Mutating a nanobody against competence protein ComFB

The target is the bacterial competence protein ComFB: MMRFDSIHNYYETLVVRELIQTFVEDIRDMDEDYLQDIVCIALNMLPSRYVRHDVDMAFFLTTNERIEMDKAVADAVIKAKKHVDEQYDEDDGANRANTF

The starting nanobody, numbered sequentially and not by an antibody scheme, is: QVQLVESGGGLVQAGGSLRLSCAASGRTFIILTMGWFRQAPGKEREIVGAIDVLGHFTYYADSVRGRVTISRDYAQNTVYLQMNSLKPEDTAVYYCAAADDVYFSEAELLEADYYWGQGTQVTVSS

A model of the two together, with the target as the first chain:
Amino acid sequence: MMRFDSIHNYYETLVVRELIQTFVEDIRDMDEDYLQDIVCIALNMLPSRYVRHDVDMAFFLTTNERIEMDKAVADAVIKAKKHVDEQYDEDDGANRANTF
Amino acid sequence: QVQLVESGGGLVQAGGSLRLSCAASGRTFIILTMGWFRQAPGKEREIVGAIDVLGHFTYYADSVRGRVTISRDYAQNTVYLQMNSLKPEDTAVYYCAAADDVYFSEAELLEADYYWGQGTQVTVSS
């Protein structure tokens, strides 16, 4: 049987890494659906970079490419968080204090 | 401050298998690129392999490729190194390593600034 479960978008790793670094010790107490919404929205703002998990040379990145990818990821996570926070506020109008 | 504690080392016959474990603790419960290195007597420390934060990407040195598997258990904050078909040449001290902010390429993995465990001895008898 052919297996395709080893193919992943490398931006998934970069977005999750950025999210974890942003929330550090708080992240284990945060709502999983909230974090996943941020990740999904951030990924939809980013280009795709699909690679196989066992390819040693999946990236040949110049220093400039790495800097640009890091900037794009940081910006996407900030915008995604803002979007999710605004969405939760709208959904929860008069009772907005329920989201964590 | 990350603390890394290796276990599972020991004496094993050639052709045998061994599973090393590395428990990560401290302020960074997270989320780091995790790897295994080894150092044989009189030799330089060398990378064995690494796994990314999601477990989606792995790297293995050519000398062990096909014989080792790295995996993580986020619930226990533990990284494993499964070693099969062990050879006397695999005799070394094995070190767990963790790094933040590492792109998953060979050059970056070799040059990253790692937190290190104390190491666990693996001895493969002929």

Every structure and outcome here is a computed prediction, and none comes from a binding experiment.

Q: Round 1 mutates binder phenylalanine 57 to aspartate. This CDR2 ring rests against target His8, Tyr10, Val51, Arg52 and His53. What does the mutation do to binding?

A: It is predicted to impair binding, so the starting design remains the incumbent, the best so far. No reliable pose emerges, probably because a small, charged group cannot replace the ring's broad packing.

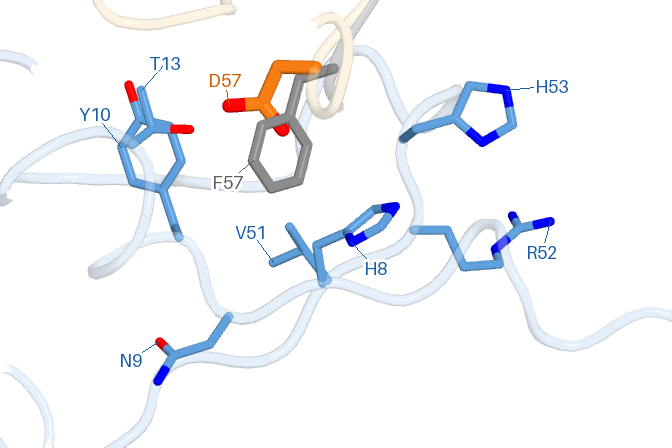
Phenylalanine 57 to aspartate, with the old side chain gray, the new one orange, and target residues including His8, Tyr10 and His53 blue. Only one of the repeated predictions is pictured each time, with dashes for its possible hydrogen bonds; the text goes by what most predictions agree on, which may be fewer bonds.

Q: In CDR2, binder His56 hydrogen-bonds to target His8 and Glu12 and leans on His8. Is histidine 56 to asparagine likely to strengthen binding?

A: No, predicted binding weakens, and the nanobody's placement becomes uncertain. Asparagine can form hydrogen bonds too, but may lack the ring's reach and shape.

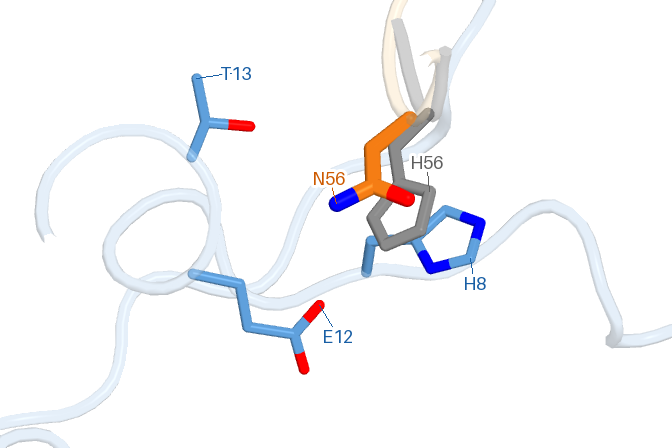
Histidine 56 to asparagine, near target His8, Glu12 and Thr13.

Q: Close to that same histidine, binder Thr58 shares a backbone hydrogen bond with target His53. Should I expect histidine 56 to tyrosine plus threonine 58 to histidine to boost binding?

A: No, expect a decline, with no dependable pose. Either larger side chain could crowd CDR2, but their effects cannot be separated.

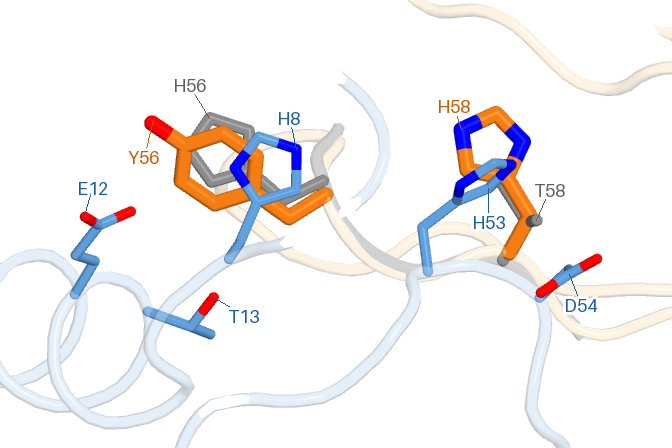
Histidine 56 to tyrosine and threonine 58 to histidine, near target His8, Glu12 and His53.

Q: In CDR3, binder Glu106 sits near target Asp56, another negative charge. What does glutamate 106 to lysine do to binding?

A: It leaves predicted binding about the same and is not kept. The like-charge pairing disappears and the lysine's backbone hydrogen-bonds to target Asp56, so the original repulsion probably costs little.

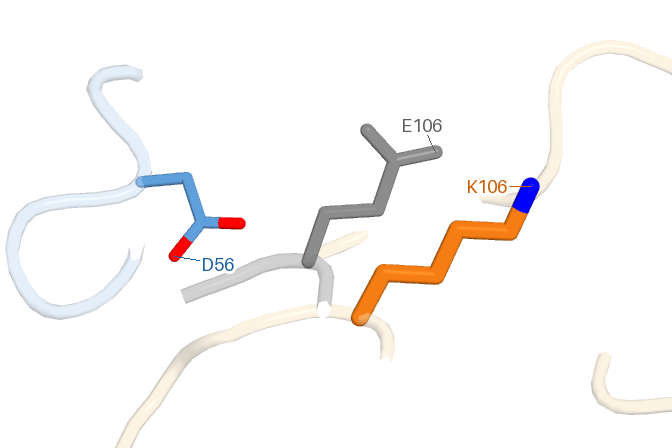
Glutamate 106 to lysine, near target Asp56.

Q: Binder Ile31 in CDR1 touches target Ile20, and binder Val53 in CDR2 touches target Thr13. Is isoleucine 31 to aspartate with valine 53 to leucine likely to strengthen binding?

A: No, the pair weakens modelled binding and leaves the pose unresolved. A charge beside nonpolar target Ile20 is a plausible cause, though leucine's extra bulk could also matter.

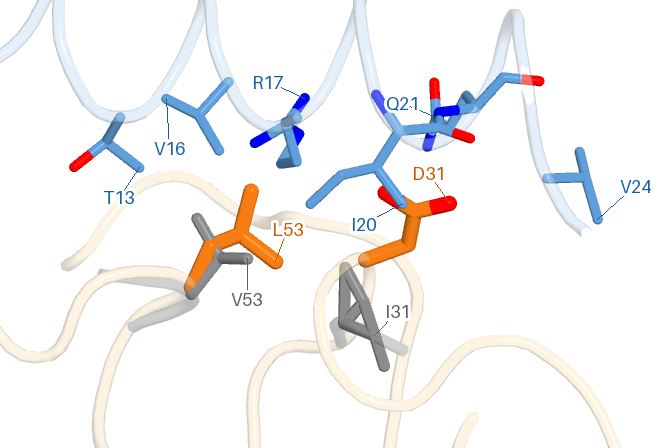
Isoleucine 31 to aspartate and valine 53 to leucine, near target Thr13 and Ile20.

Q: Should I expect a boost from binder phenylalanine 57 to leucine, which replaces the ring lying against target His8, Tyr10 and Val51 through His53?

A: No, expect a decline. No convincing complex forms even though leucine is hydrophobic. Together with the aspartate result, this suggests that the patch prefers a large, flat ring.

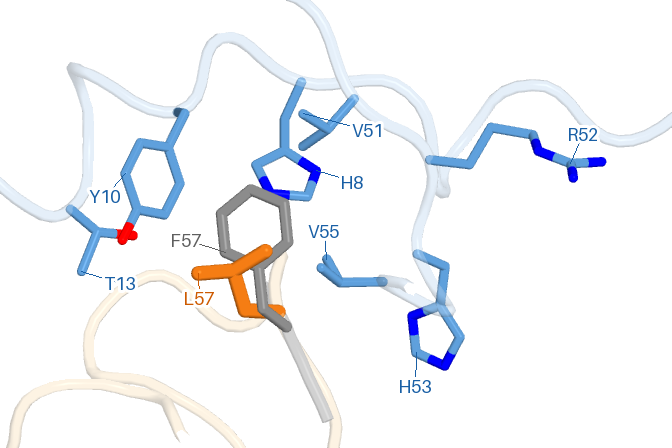
Phenylalanine 57 to leucine, near target His8, Tyr10 and His53.

Q: Binder Asp101 in CDR3 forms a salt bridge with target Arg17. What does aspartate 101 to glycine do to binding?

A: It impairs predicted binding, and the pose is uncertain. Glycine gives up the charge pairing and may also loosen the loop.

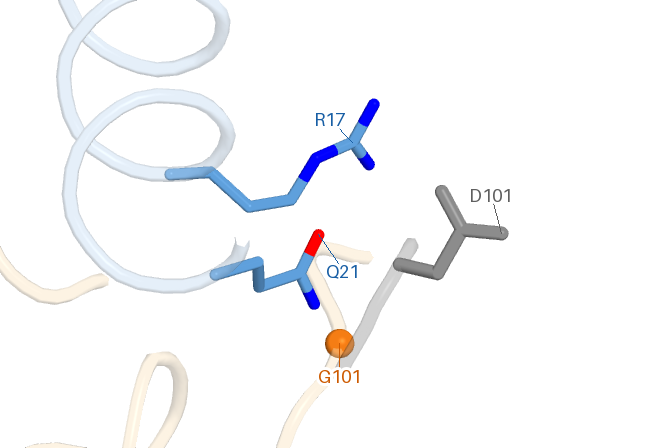
Aspartate 101 to glycine, near target Arg17 and Gln21.

Q: Binder Tyr103 in CDR3 nestles among target Tyr10, Leu14, Leu61, Arg66 and Asp70, hydrogen-bonding to Asp70 and the backbone of Arg66. Is tyrosine 103 to aspartate likely to strengthen binding?

A: No, computed binding weakens, with no trustworthy pose. Aspartate probably suits neither the target's leucines nor its negative Asp70.

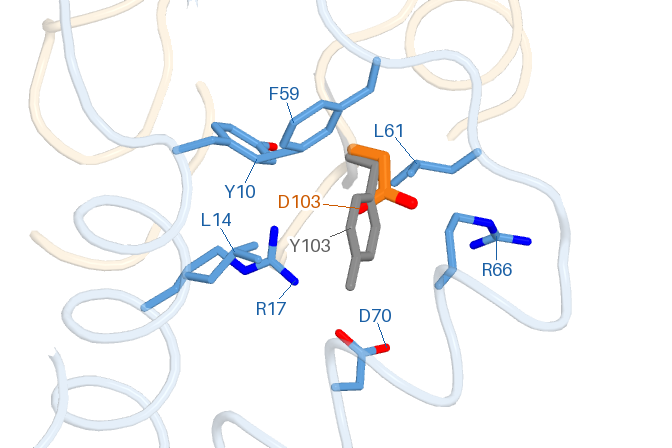
Tyrosine 103 to aspartate, near target Tyr10, Leu14, Arg66 and Asp70.

Q: Binder Asp52 in CDR2 touches target Thr13 and hydrogen-bonds to it. Should I expect aspartate 52 to serine to boost binding?

A: No, expect a decline. The nanobody finds no clear placement, perhaps because the shorter serine cannot make the same bond or support the loop's shape.

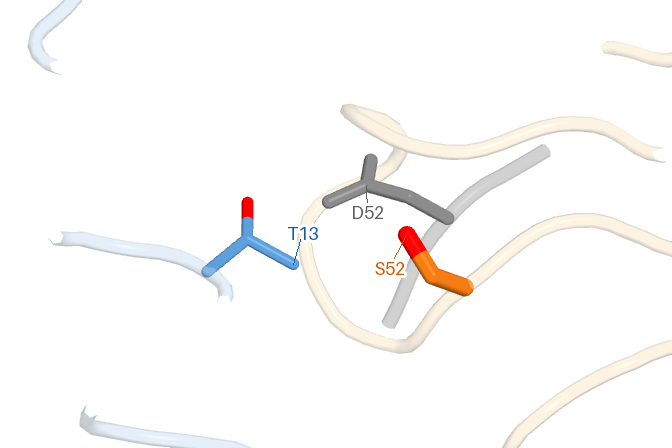
Aspartate 52 to serine, near target Thr13.

Q: Round 10 pairs binder aspartate 52 to glutamine, at target Thr13, with tyrosine 103 to glutamate, beside target Leu14 and Asp70. What does this do to binding?

A: It is predicted to impair binding and yields no firm pose. The result echoes the earlier single mutations at both positions, so either could be responsible.

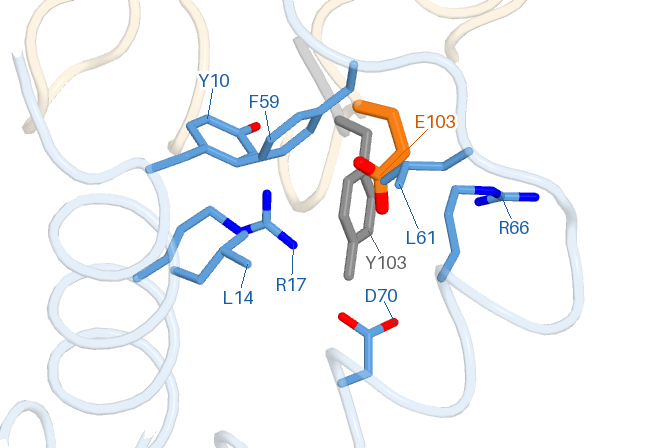
Tyrosine 103 to glutamate, near target Leu14, Arg66 and Asp70.

Q: Binder Ser105 in CDR3 only grazes target Asp56, while binder Phe57 covers the patch around target Tyr10. Is phenylalanine 57 to leucine with serine 105 to alanine likely to strengthen binding?

A: No, modelled binding weakens and the pose is unreliable. The leucine is unfavorable alone, and the alanine evidently does not rescue it.

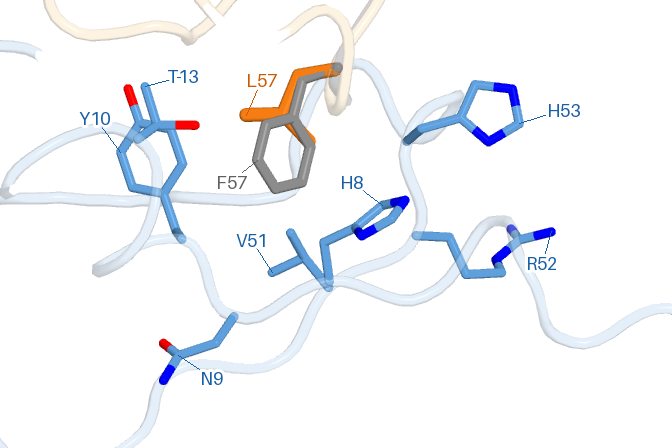
Phenylalanine 57 to leucine, near target His8, Tyr10 and Arg52.

Q: Binder Val53 touches target Thr13, whereas binder Ala112 in CDR3 makes no lasting contact. Should I expect valine 53 to tryptophan with alanine 112 to glycine to boost binding?

A: No, expect a decline, without a settled pose. Tryptophan may be too bulky, or glycine may make CDR3 too flexible.

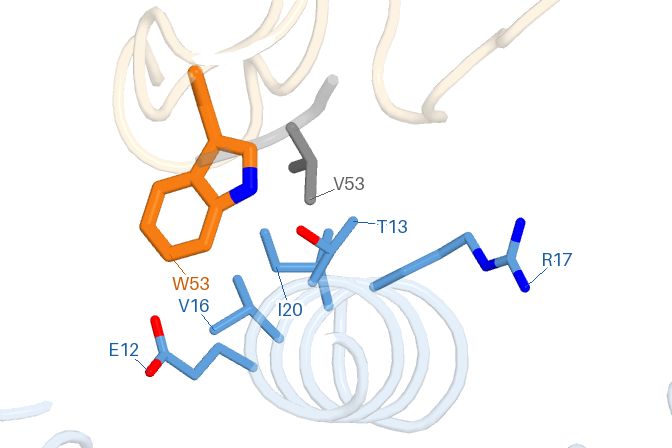
Valine 53 to tryptophan, near target Thr13, Val16 and Arg17.

Q: In CDR3, binder Asp100 just brushes target Gln21, and binder Tyr103 hydrogen-bonds to target Arg66 and Asp70. What does aspartate 100 to asparagine with tyrosine 103 to phenylalanine do to binding?

A: It greatly enhances predicted binding, and this design becomes the incumbent. The pose shifts: the backbone of binder Asn100 hydrogen-bonds to target Gln21, while Phe103 keeps no steady contact. In CDR1, binder Phe29 now meets target Ile27, and binder Leu32 meets target Arg17 and Ile20. Binder Ile31 leaves target Ile20, and target His8 loses its hydrogen bond to binder His56 and its packing with Phe57.

Removing a charge and a hydroxyl may let the nanobody settle with more of CDR1 against the target's helices. Neither mutation is tried alone, so neither can take the credit.

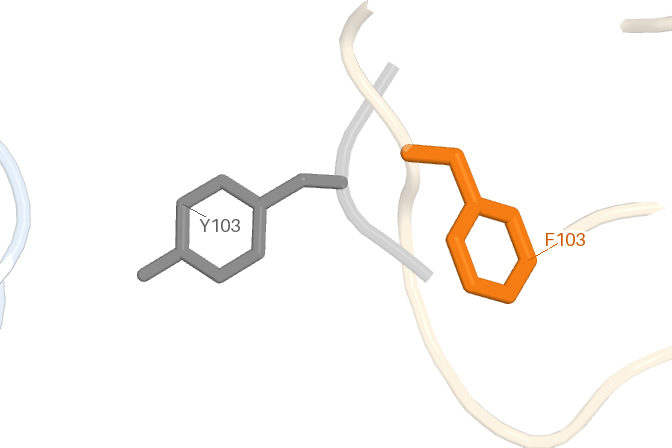
Tyrosine 103 to phenylalanine, with no target residue close enough to be drawn.

Q: Binder Leu32 now lies against target Arg17, Ile20 and Gln21, and binder Phe57 skims target Asp56. Is leucine 32 to arginine with phenylalanine 57 to proline likely to strengthen binding?

A: No, predicted binding weakens sharply, and no credible pose remains. The new arginine may be repelled by target Arg17, and proline may distort CDR2.

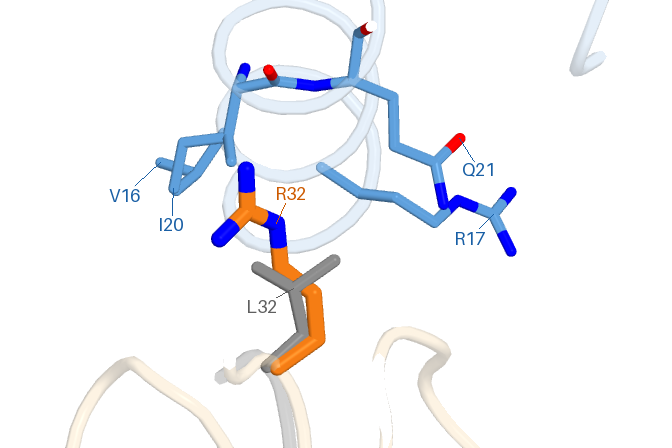
Leucine 32 to arginine, near target Arg17, Ile20 and Gln21.

Q: Binder Phe29 in CDR1 rests on target Val24, Ile27 and Arg28. Should I expect phenylalanine 29 to aspartate to boost binding?

A: Yes, a boost is predicted, and the mutation joins the incumbent. Asp29 still touches target Ile27 and Arg28 and adds a salt bridge to Arg28, which probably explains the gain. Binder Arg27 now hydrogen-bonds to the backbone of target Val24, though it also nears the like charge of target Arg28. Binder Ile30 settles on target Ile20, while binder Asp52 loses its hydrogen bond to target Thr13 and binder Leu54 leaves target Val16.

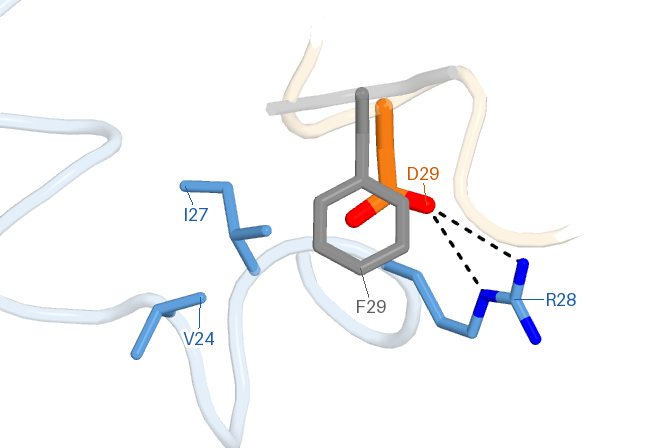
Phenylalanine 29 to aspartate, near target Val24, Ile27 and Arg28.

Q: Binder Leu54 in CDR2 sits against target Glu12 and Thr13. What does leucine 54 to tyrosine do to binding?

A: It severely impairs modelled binding, leaving no reliable pose. The long, rigid ring probably cannot fit where leucine meets the helix.

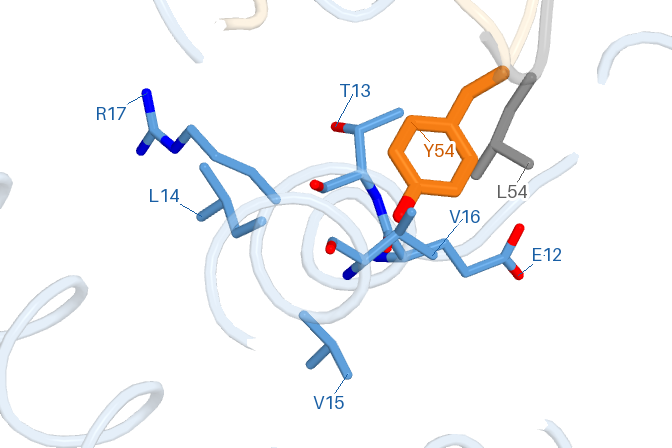
Leucine 54 to tyrosine, near target Glu12, Thr13 and Val16.

Q: In the incumbent, binder Phe57 contacts target Val55. Is phenylalanine 57 to proline, on its own, likely to strengthen binding?

A: No, computed binding weakens. Proline only grazes target His53. Binder Leu32 and Val53 gain contact with target Gln21 and Val16 respectively, but binder Ile30 and His56 lose theirs with target Ile20 and Glu12. The aromatic ring seems useful in this pose too, and proline may also strain the loop.

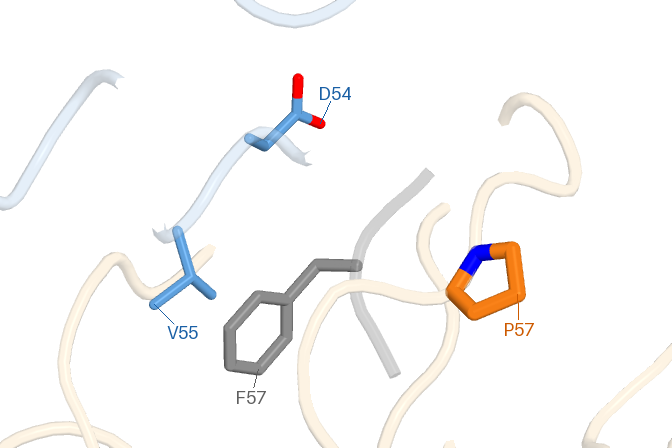
Phenylalanine 57 to proline, near target Asp54 and Val55.

Q: Binder Leu32 touches target Arg17 and Ile20, and binder His56 touches target His8 and Glu12. Should I expect leucine 32 to tryptophan with histidine 56 to lysine to boost binding?

A: No, expect a steep decline, with the pose undetermined. Tryptophan may crowd the helix, and lysine may lose the histidine's packing despite the nearby acid. The round cannot separate the two.

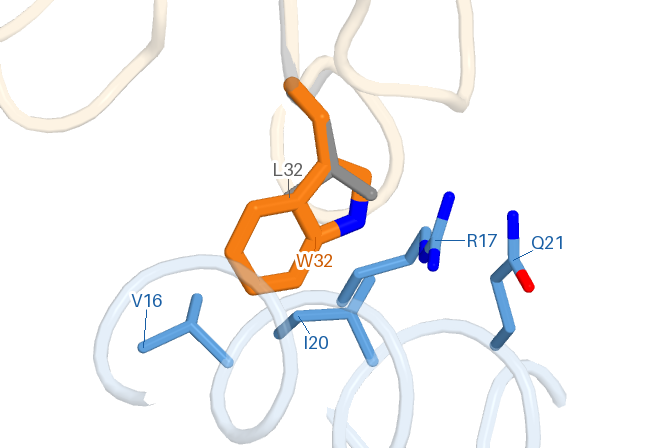
Leucine 32 to tryptophan, near target Val16, Arg17 and Ile20.

The best design overall carries phenylalanine 29 to aspartate, aspartate 100 to asparagine and tyrosine 103 to phenylalanine. It is predicted to bind far better than the start, with a confidently modelled interface.

Its sequence is: QVQLVESGGGLVQAGGSLRLSCAASGRTDIILTMGWFRQAPGKEREIVGAIDVLGHFTYYADSVRGRVTISRDYAQNTVYLQMNSLKPEDTAVYYCAAANDVFFSEAELLEADYYWGQGTQVTVSS

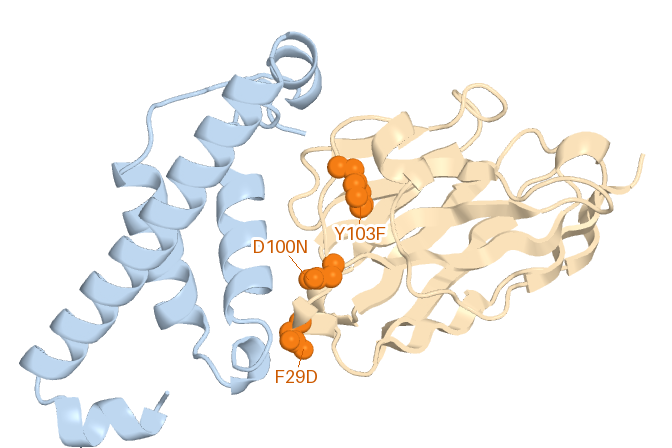
The whole final complex, with the target pale blue, the binder pale orange and the side chains that differ from the start as orange spheres.

The predictions favor a binder that meets ComFB's arginines with acids: Asp29 for target Arg28, and Asp101 for target Arg17. Along the target helix from Glu12 to Ile20, they favor moderately sized nonpolar side chains, namely binder Ile30, Leu32, Leu54 and Val102. Rings cover the neighboring surface, with binder His56 on target His8 and Glu12, binder Phe57 on target Val55, and binder Phe104, which is never varied, on target Tyr10, Leu14, Asp54 and Ala58. Binder Asn100 and Phe103 are favored as a pair.

The predictions argue against giving up the binder's Asp52, His56, Phe57 or Asp101, putting a bulky ring at 54, or placing an acid at 103. Large or positive residues at 32 and larger ones at 53 also look unfavorable, although that evidence comes only from paired mutations.